The target is antibiotic biosynthesis monooxygenase from Eubacteriales.

Target sequence: MITINVLLKVKAEKEQDYLAFLDDMVQKSRQDDGCLFYDHFRNVKHHNEYIIVENWADDESVEKHNQTTHLKTFLEKIPAYLEEEIVLKISRS

Starting minibinder sequence: QPVTYTDLMRMAREYLGADSIIARVRPIDDEGWLLVTLTTPEGNAVRYRARIVNGRLEVRDVERFRAQ

Backbone model:
Amino acid sequence: MITINVLLKVKAEKEQDYLAFLDDMVQKSRQDDGCLFYDHFRNVKHHNEYIIVENWADDESVEKHNQTTHLKTFLEKIPAYLEEEIVLKISRS
Amino acid sequence: QPVTYTDLMRMAREYLGADSIIARVRPIDDEGWLLVTLTTPEGNAVRYRARIVNGRLEVRDVERFRAQ
């Protein structure tokens, strides 16, 4: 099982567009083969900070996800929404 | 073309011998270069520049350090 946590600090002026963008990406990613969990959460203390929590069955499932249009679009566009670098926590279990 | 999870984990295994990392990734220029920092839970770290050229990962300026 692959666990990926994506930490995102969002520019306040872009937050509404970010949330719409993320809703579309989350909906599509939940349908990707081998996706065990995929959801998007907000930090209760720092309202512009978000996390995507992802669980994938195996490396092959993550690789298929990497090839999707919705992930490629996310990686291309997400830097414009962020005030800080993207942080990924990745582990195998 | 973006640097993928598979690319990050390959670098983590090669330079840190790790299957669990924290990755920080940001663009550094308009030529497609990314600055990548990988940190293990134990505090070992590697930093490098990365770019995808013709479907291949190009890596430069690899530096190992202790994250503290």
């Amino acid at each position: 099982m692959i666990t990926i946590n994506v930490l995102l600090k969002v520019k306040a002026e872009k937050e509404q567009d970010y949330l719409a963008f993320l809703d579309d990406m989350v909906q599509k990613s939940r349908q990707d083969d081998g996706c065990l969990f995929y959801d998007h959460f907000r930090n209760v203390k720092h309202h512009n900070e978000y996390i995507i929590v992802e669980n994938w069955a195996d490396d092959e499932s993550v690789e298929k996800h990497n090839q999707t249009t919705h992930l490629k679009t996310f990686l291309e566009k997400i830097p414009a929404y962020l005030e800080e670098e993207i942080v990924l926590k990745i582990s195998r279990s | 073309q973006p640097v993928t999870y598979t690319d990050l984990m390959r670098m983590a295994r090669e330079y840190l011998g790790a299957d669990s990392i924290i990755a920080r990734v940001r663009p550094i220029d308009d030529e497609g270069w990314l600055l990548v920092t990988l940190t293990t839970p134990e505090g070992n770290a590697v930093r490098y520049r990365a770019r995808i050229v013709n479907g291949r990962l190009e890596v430069r300026d690899v530096e190992r350090f202790r994250a503290q």

All structures and outcomes here are model predictions, and none has been tested experimentally.

The first candidate carries A23P, and its predicted binding is greatly weakened relative to the starting design. Binder A23, in strand 1, forms a backbone hydrogen bond with target L88, whereas the variant has no reliable pose. Proline lacks an amide hydrogen and distorts strands, so it probably disrupts this pairing.

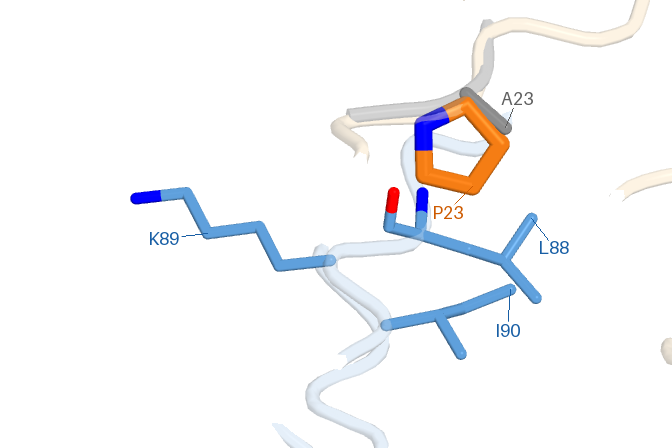
A23P, laid onto the earlier design's pose near target L88, K89 and I90, with the old side chain gray, the new one orange and target residues blue. The close-ups each come from a single predicted structure, whose polar contacts are dashed; the description keeps to bonds found in a majority of the models.

In silico, the Y5P and S20N candidate's affinity improves over the running best. In helix 1, binder P5 rests on target I4, where tyrosine touched target I2, V62 and I90. Binder loop residue N20 stays against target S91 and adds a hydrogen bond to the target R92 backbone, while binder L8 gains contact with target L88 and I90. Either change could be responsible, and both carry forward.

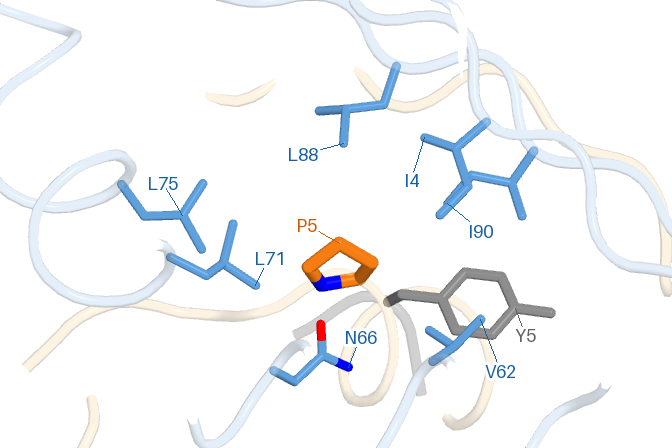
Y5P among target residues including I4, V62, L88 and I90.

I22T makes predicted binding about the same. In binder strand 1, threonine keeps isoleucine's contact with target K89 and adds a hydrogen bond to it, while binder V25 stops packing against target I86. The new bond may gain little over bonding to water. The running best stands.

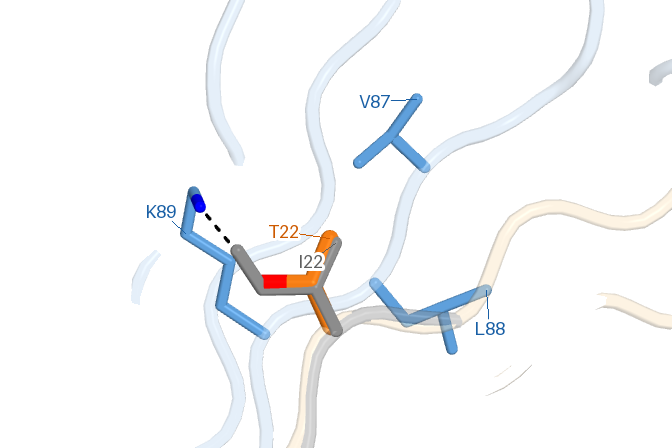
I22T beside target V87, L88 and K89.

With I21L and A23N introduced, predicted affinity falls sharply. These binder strand 1 positions had paired with the backbone of target I90 and L88, and the binder can no longer be placed with confidence. The pairing presumably fails, though this candidate cannot separate the two changes.

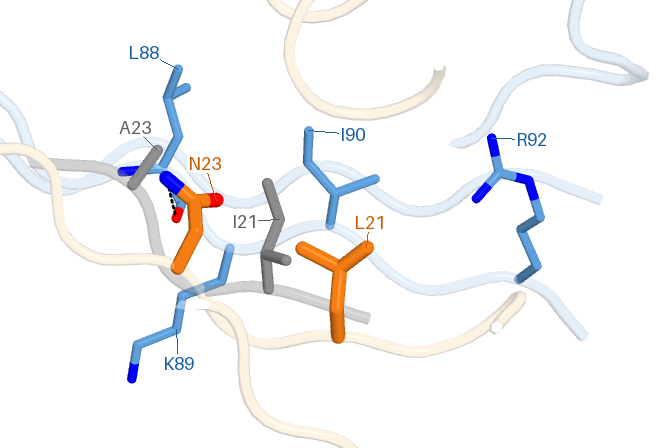
A23N and I21L near target L88, K89, I90 and R92.

For L8V with I21Q, the computed consequence for complex formation is a large loss. In binder helix 1, the shorter V8 still reaches target I90 but not target L88. Binder Q21 keeps its backbone bond to target I90 but loses the packing, and binder P5 leaves target I4. Together, the changes probably leave this hydrophobic patch poorly covered.

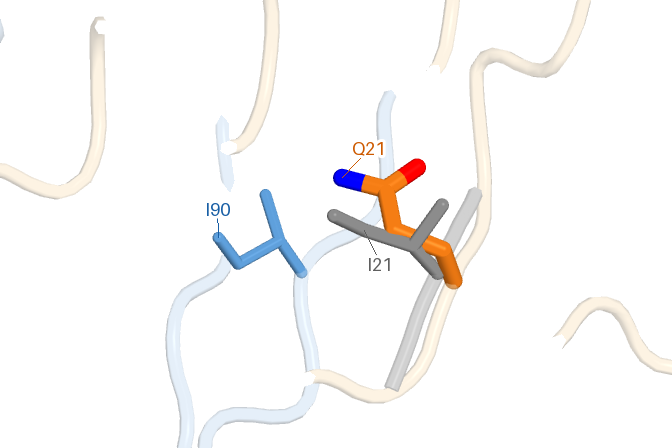
I21Q next to target I90.

Candidate R13L is predicted to be affinity-lowering. Binder R13, in helix 1, forms a salt bridge with target D59 despite lying near the positive target R92, and leucine makes no lasting contact. Binder D19 also loses its salt bridge to target R92, and binder V25 its packing on target I86. Lost charge pairing is a plausible cause.

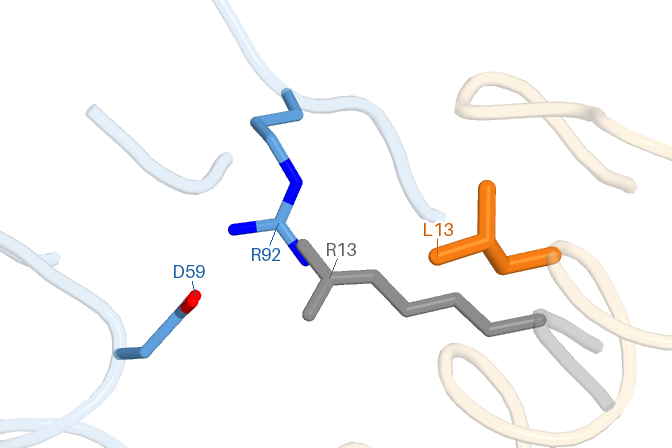
R13L with target D59 and R92.

For I21L with R24L, the prediction is weakened binding relative to the running best. Binder L21 keeps both the backbone bond and the packing with target I90. Further along the strand, binder L24 still touches target E85 but gives up arginine's salt bridge to it and the contact with target V87. That points to position 24, though a poorer fit of leucine at 21 remains possible.

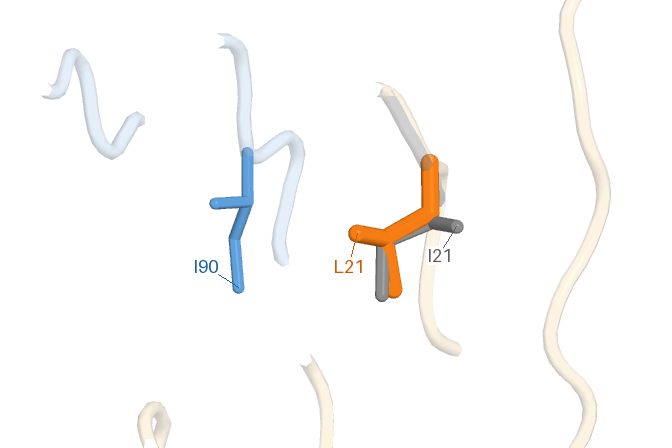
I21L against target I90.

In silico, the A23L candidate's affinity declines steeply relative to the running best. Alanine's backbone had bonded to target L88, and now no dependable pose emerges. Leucine can make the same backbone bond, so its bulk is the likely problem.

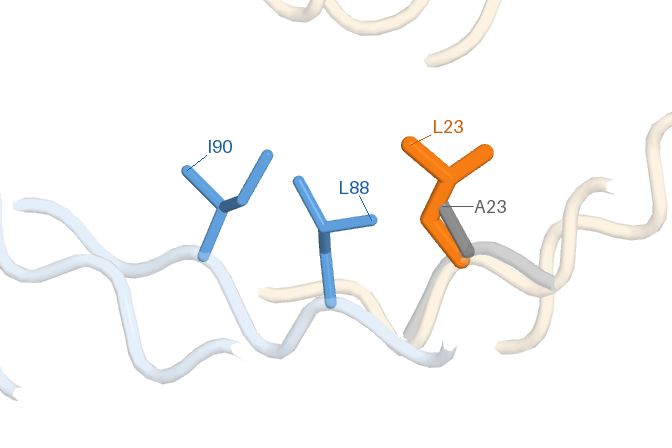
A23L near target L88 and I90.

P5Y and D19I together make predicted binding weaker. Binder Y5 keeps the contact with target I4, touches target L88 and hydrogen bonds to target E54. In the binder loop, I19 still lies against target R92 but cannot form aspartate's salt bridge. Either the lost charge or the burden of fitting a large ring may outweigh the added contacts.

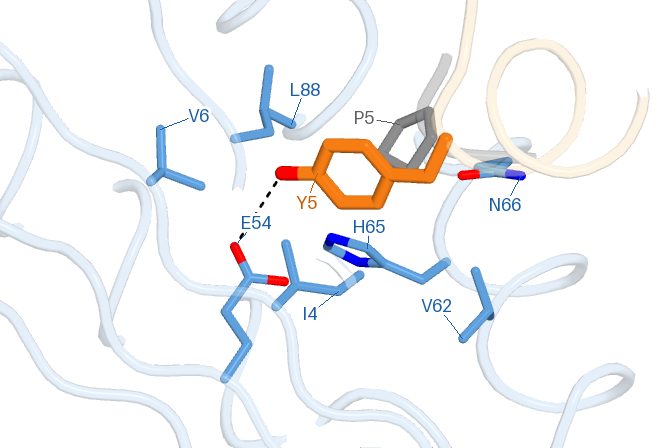
P5Y among target residues including I4, E54 and L88.

With M9Q and A23Y introduced, modelled affinity drops heavily. Binder M9 had packed from helix 1 against target I90, and binder A23 had paired with target L88; the candidate has no trustworthy pose. This fits crowding at position 23, although the share due to M9Q is unknown.

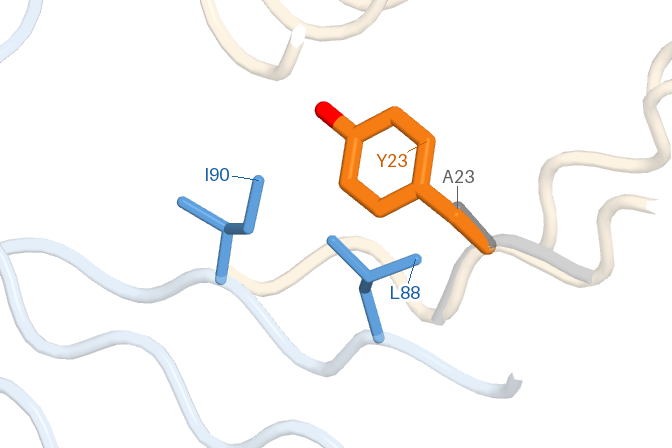
A23Y near target L88 and I90.

The predicted consequence of M9R for complex formation is a gain. Binder R9 keeps methionine's contact with target I90 and adds a salt bridge with target D59, while binder T6 meets target E63. Arginine's long stem and charged tip seem to suit this spot, even though target R92 is close and loses its salt bridge with binder D19. The change carries forward.

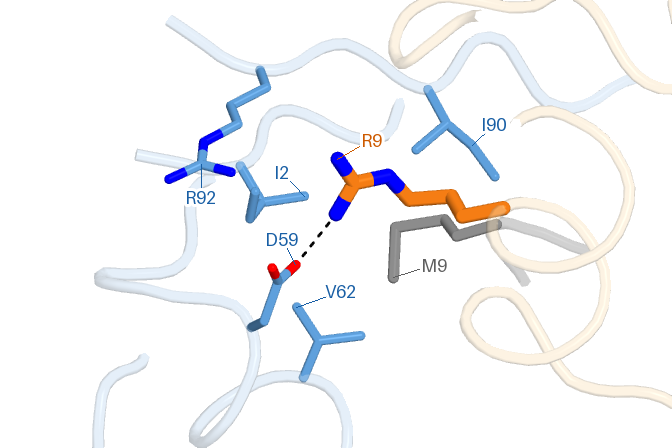
M9R with target I2, D59, V62, I90 and R92.

Candidate M11L is predicted to be affinity-preserving. Neither methionine nor leucine at this binder helix 1 position keeps in contact with the target, which fits the lack of a clear effect. The change is not kept.

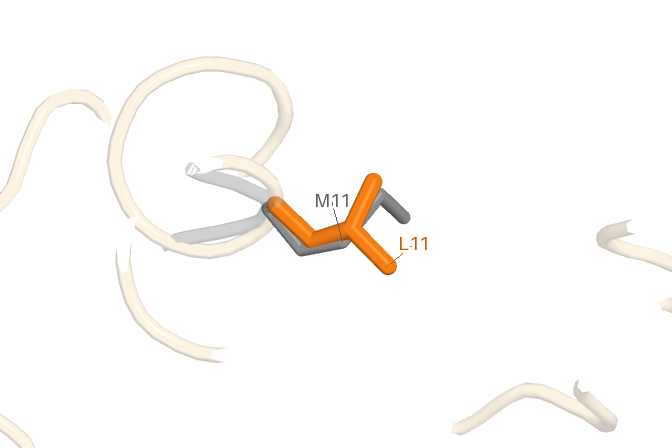
M11L, with no target residue close enough to draw.

For I22T with I52V, the prediction is improved binding relative to the running best. Binder T22 again adds a hydrogen bond to target K89, while binder position 52, in strand 3, has no persistent target contact before or after. I22T alone was neutral earlier, so I52V or the altered background may matter, but the contacts do not settle it. Both changes carry forward.

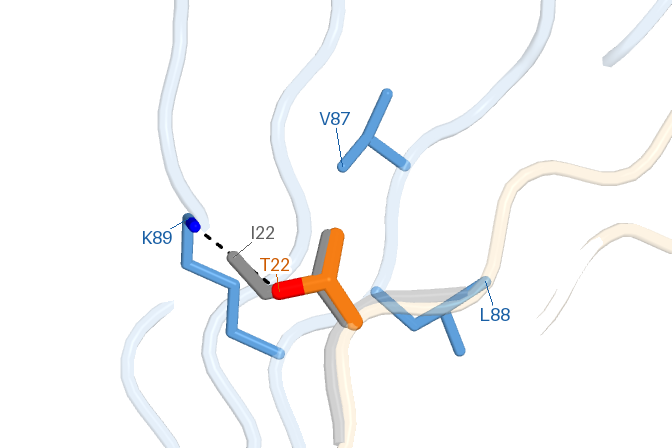
I22T alongside target V87, L88 and K89.

In silico, the E31Q and Y48M candidate's affinity improves over the running best. Neither binder position, in a loop and strand 3 respectively, steadily touches the target in either form. Elsewhere, binder I21 gains packing against target I90, and binder T22 loses its hydrogen bond to target K89. The effect may be indirect and cannot be assigned to one change. Both are kept.

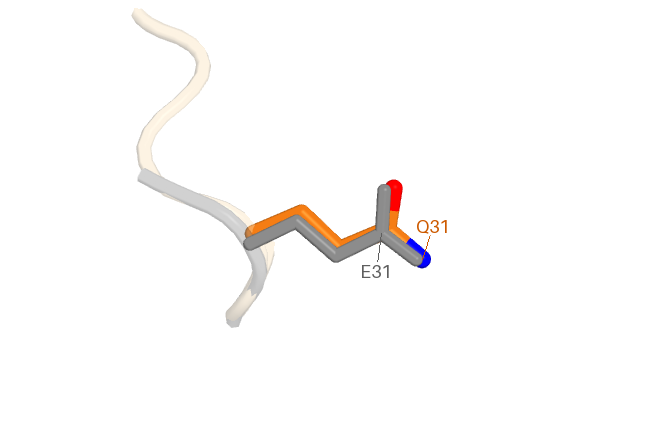
E31Q, with no target residue near enough to show.

P5Y and N20A together make modelled binding weaker. Binder Y5 reaches target L71 and L88 as well as I4, but binder A20 loses the hydrogen bond to the target R92 backbone. Binder T4, T6 and L8 also lose interactions with target N66, E63 and L88, respectively. The ring may displace helix 1, though the missing asparagine could matter as much.

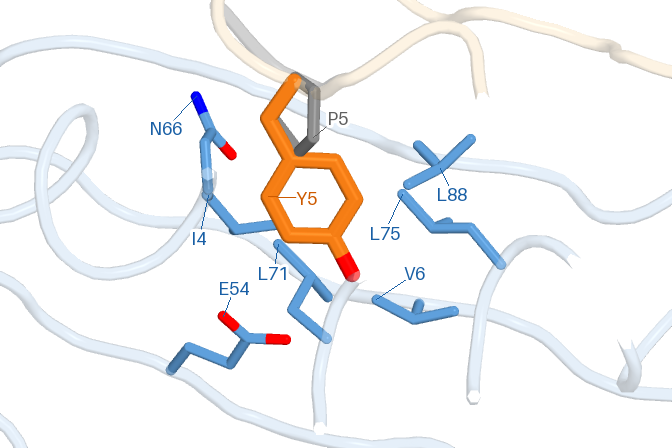
P5Y among target residues including I4, N66, L71 and L88.

With R24K introduced, predicted affinity holds steady. In binder strand 1, lysine lies against target E85 and V87 just as arginine does, suggesting that either long, positive side chain serves beside the glutamate. The running best keeps arginine.

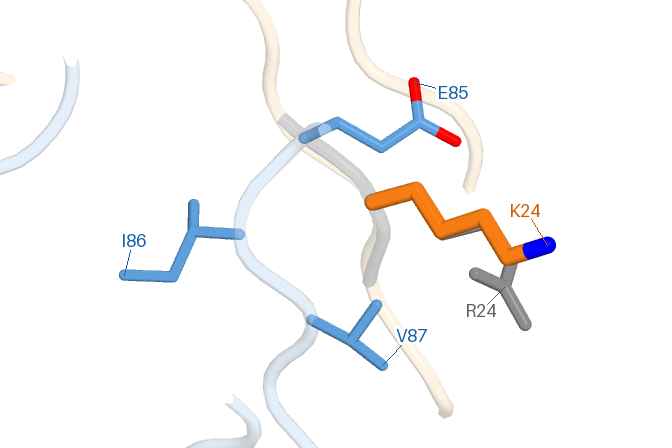
R24K beside target E85, I86 and V87.

For N20Y with R24H, the expected consequence for complex formation is a loss. Binder Y20 still touches target S91 but lacks the hydrogen bond to the target R92 backbone. Binder H24 retains contact with target E85 and V87 and hydrogen bonds to the former, while binder T6 and P27 leave target E63 and P79. Losing N20 again accompanies a decline, though neither change is isolated.

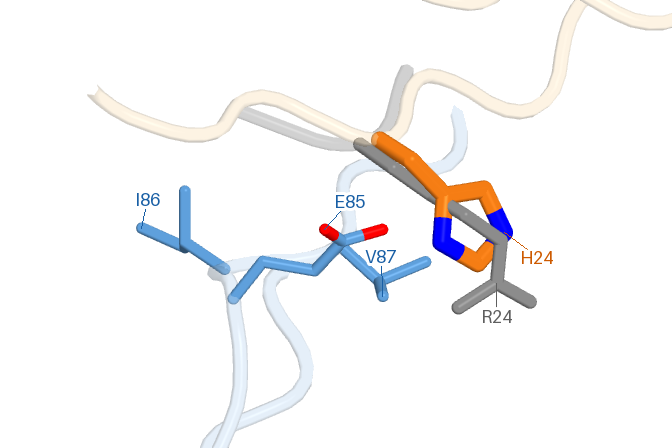
R24H beside target E85, I86 and V87.

Candidate R9M is computed to be affinity-preserving. Binder M9 still packs against target I90 but forfeits the salt bridge with target D59. It also removes a positive charge near target R92, although binder R13 now lies near that residue. Arginine's earlier advantage therefore seems to depend on the surrounding design. The running best keeps R9.

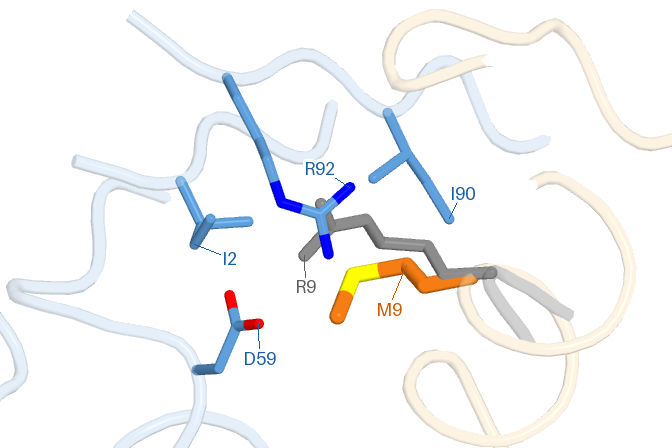
R9M with target I2, D59, I90 and R92.

The best design overall combines Y5P, M9R, S20N, I22T, E31Q, Y48M and I52V. It has a confidently modelled interface and is predicted to bind far better than the start.

Final sequence: QPVTPTDLRRMAREYLGADNITARVRPIDDQGWLLVTLTTPEGNAVRMRARVVNGRLEVRDVERFRAQ

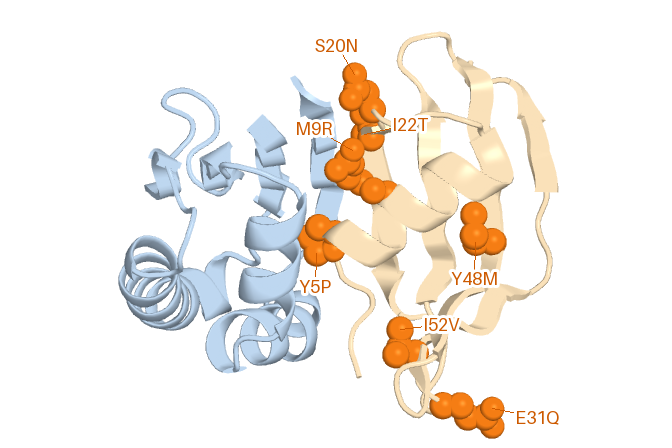
The whole final complex, with the target pale blue, the binder pale orange and side chains that differ from the start as orange spheres.

The predictions favor a binder strand whose positions 21, 23 and 25 pair with the backbone of target I90, L88 and I86. Alanine suits position 23, as every candidate with proline, asparagine, leucine or tyrosine there loses its pose. Hydrophobic binder L8 and I21 cover the patch at target L88 and I90, and shortening the first while making the second polar is costly. Binder position 9 suits a long side chain against target I90, either methionine or arginine, which also reaches target D59.

Around this core, the predictions favor arginine over leucine at binder position 13, and arginine or lysine at 24 beside target E85. They also favor compact binder P5 against target I4 and binder N20 bonding to the target R92 backbone, though the preferences at 5, 20 and 24 rest largely on paired changes. What they discourage is bulk or proline at position 23, and giving up these polar side chains at the rim, even in candidates that gain contacts elsewhere.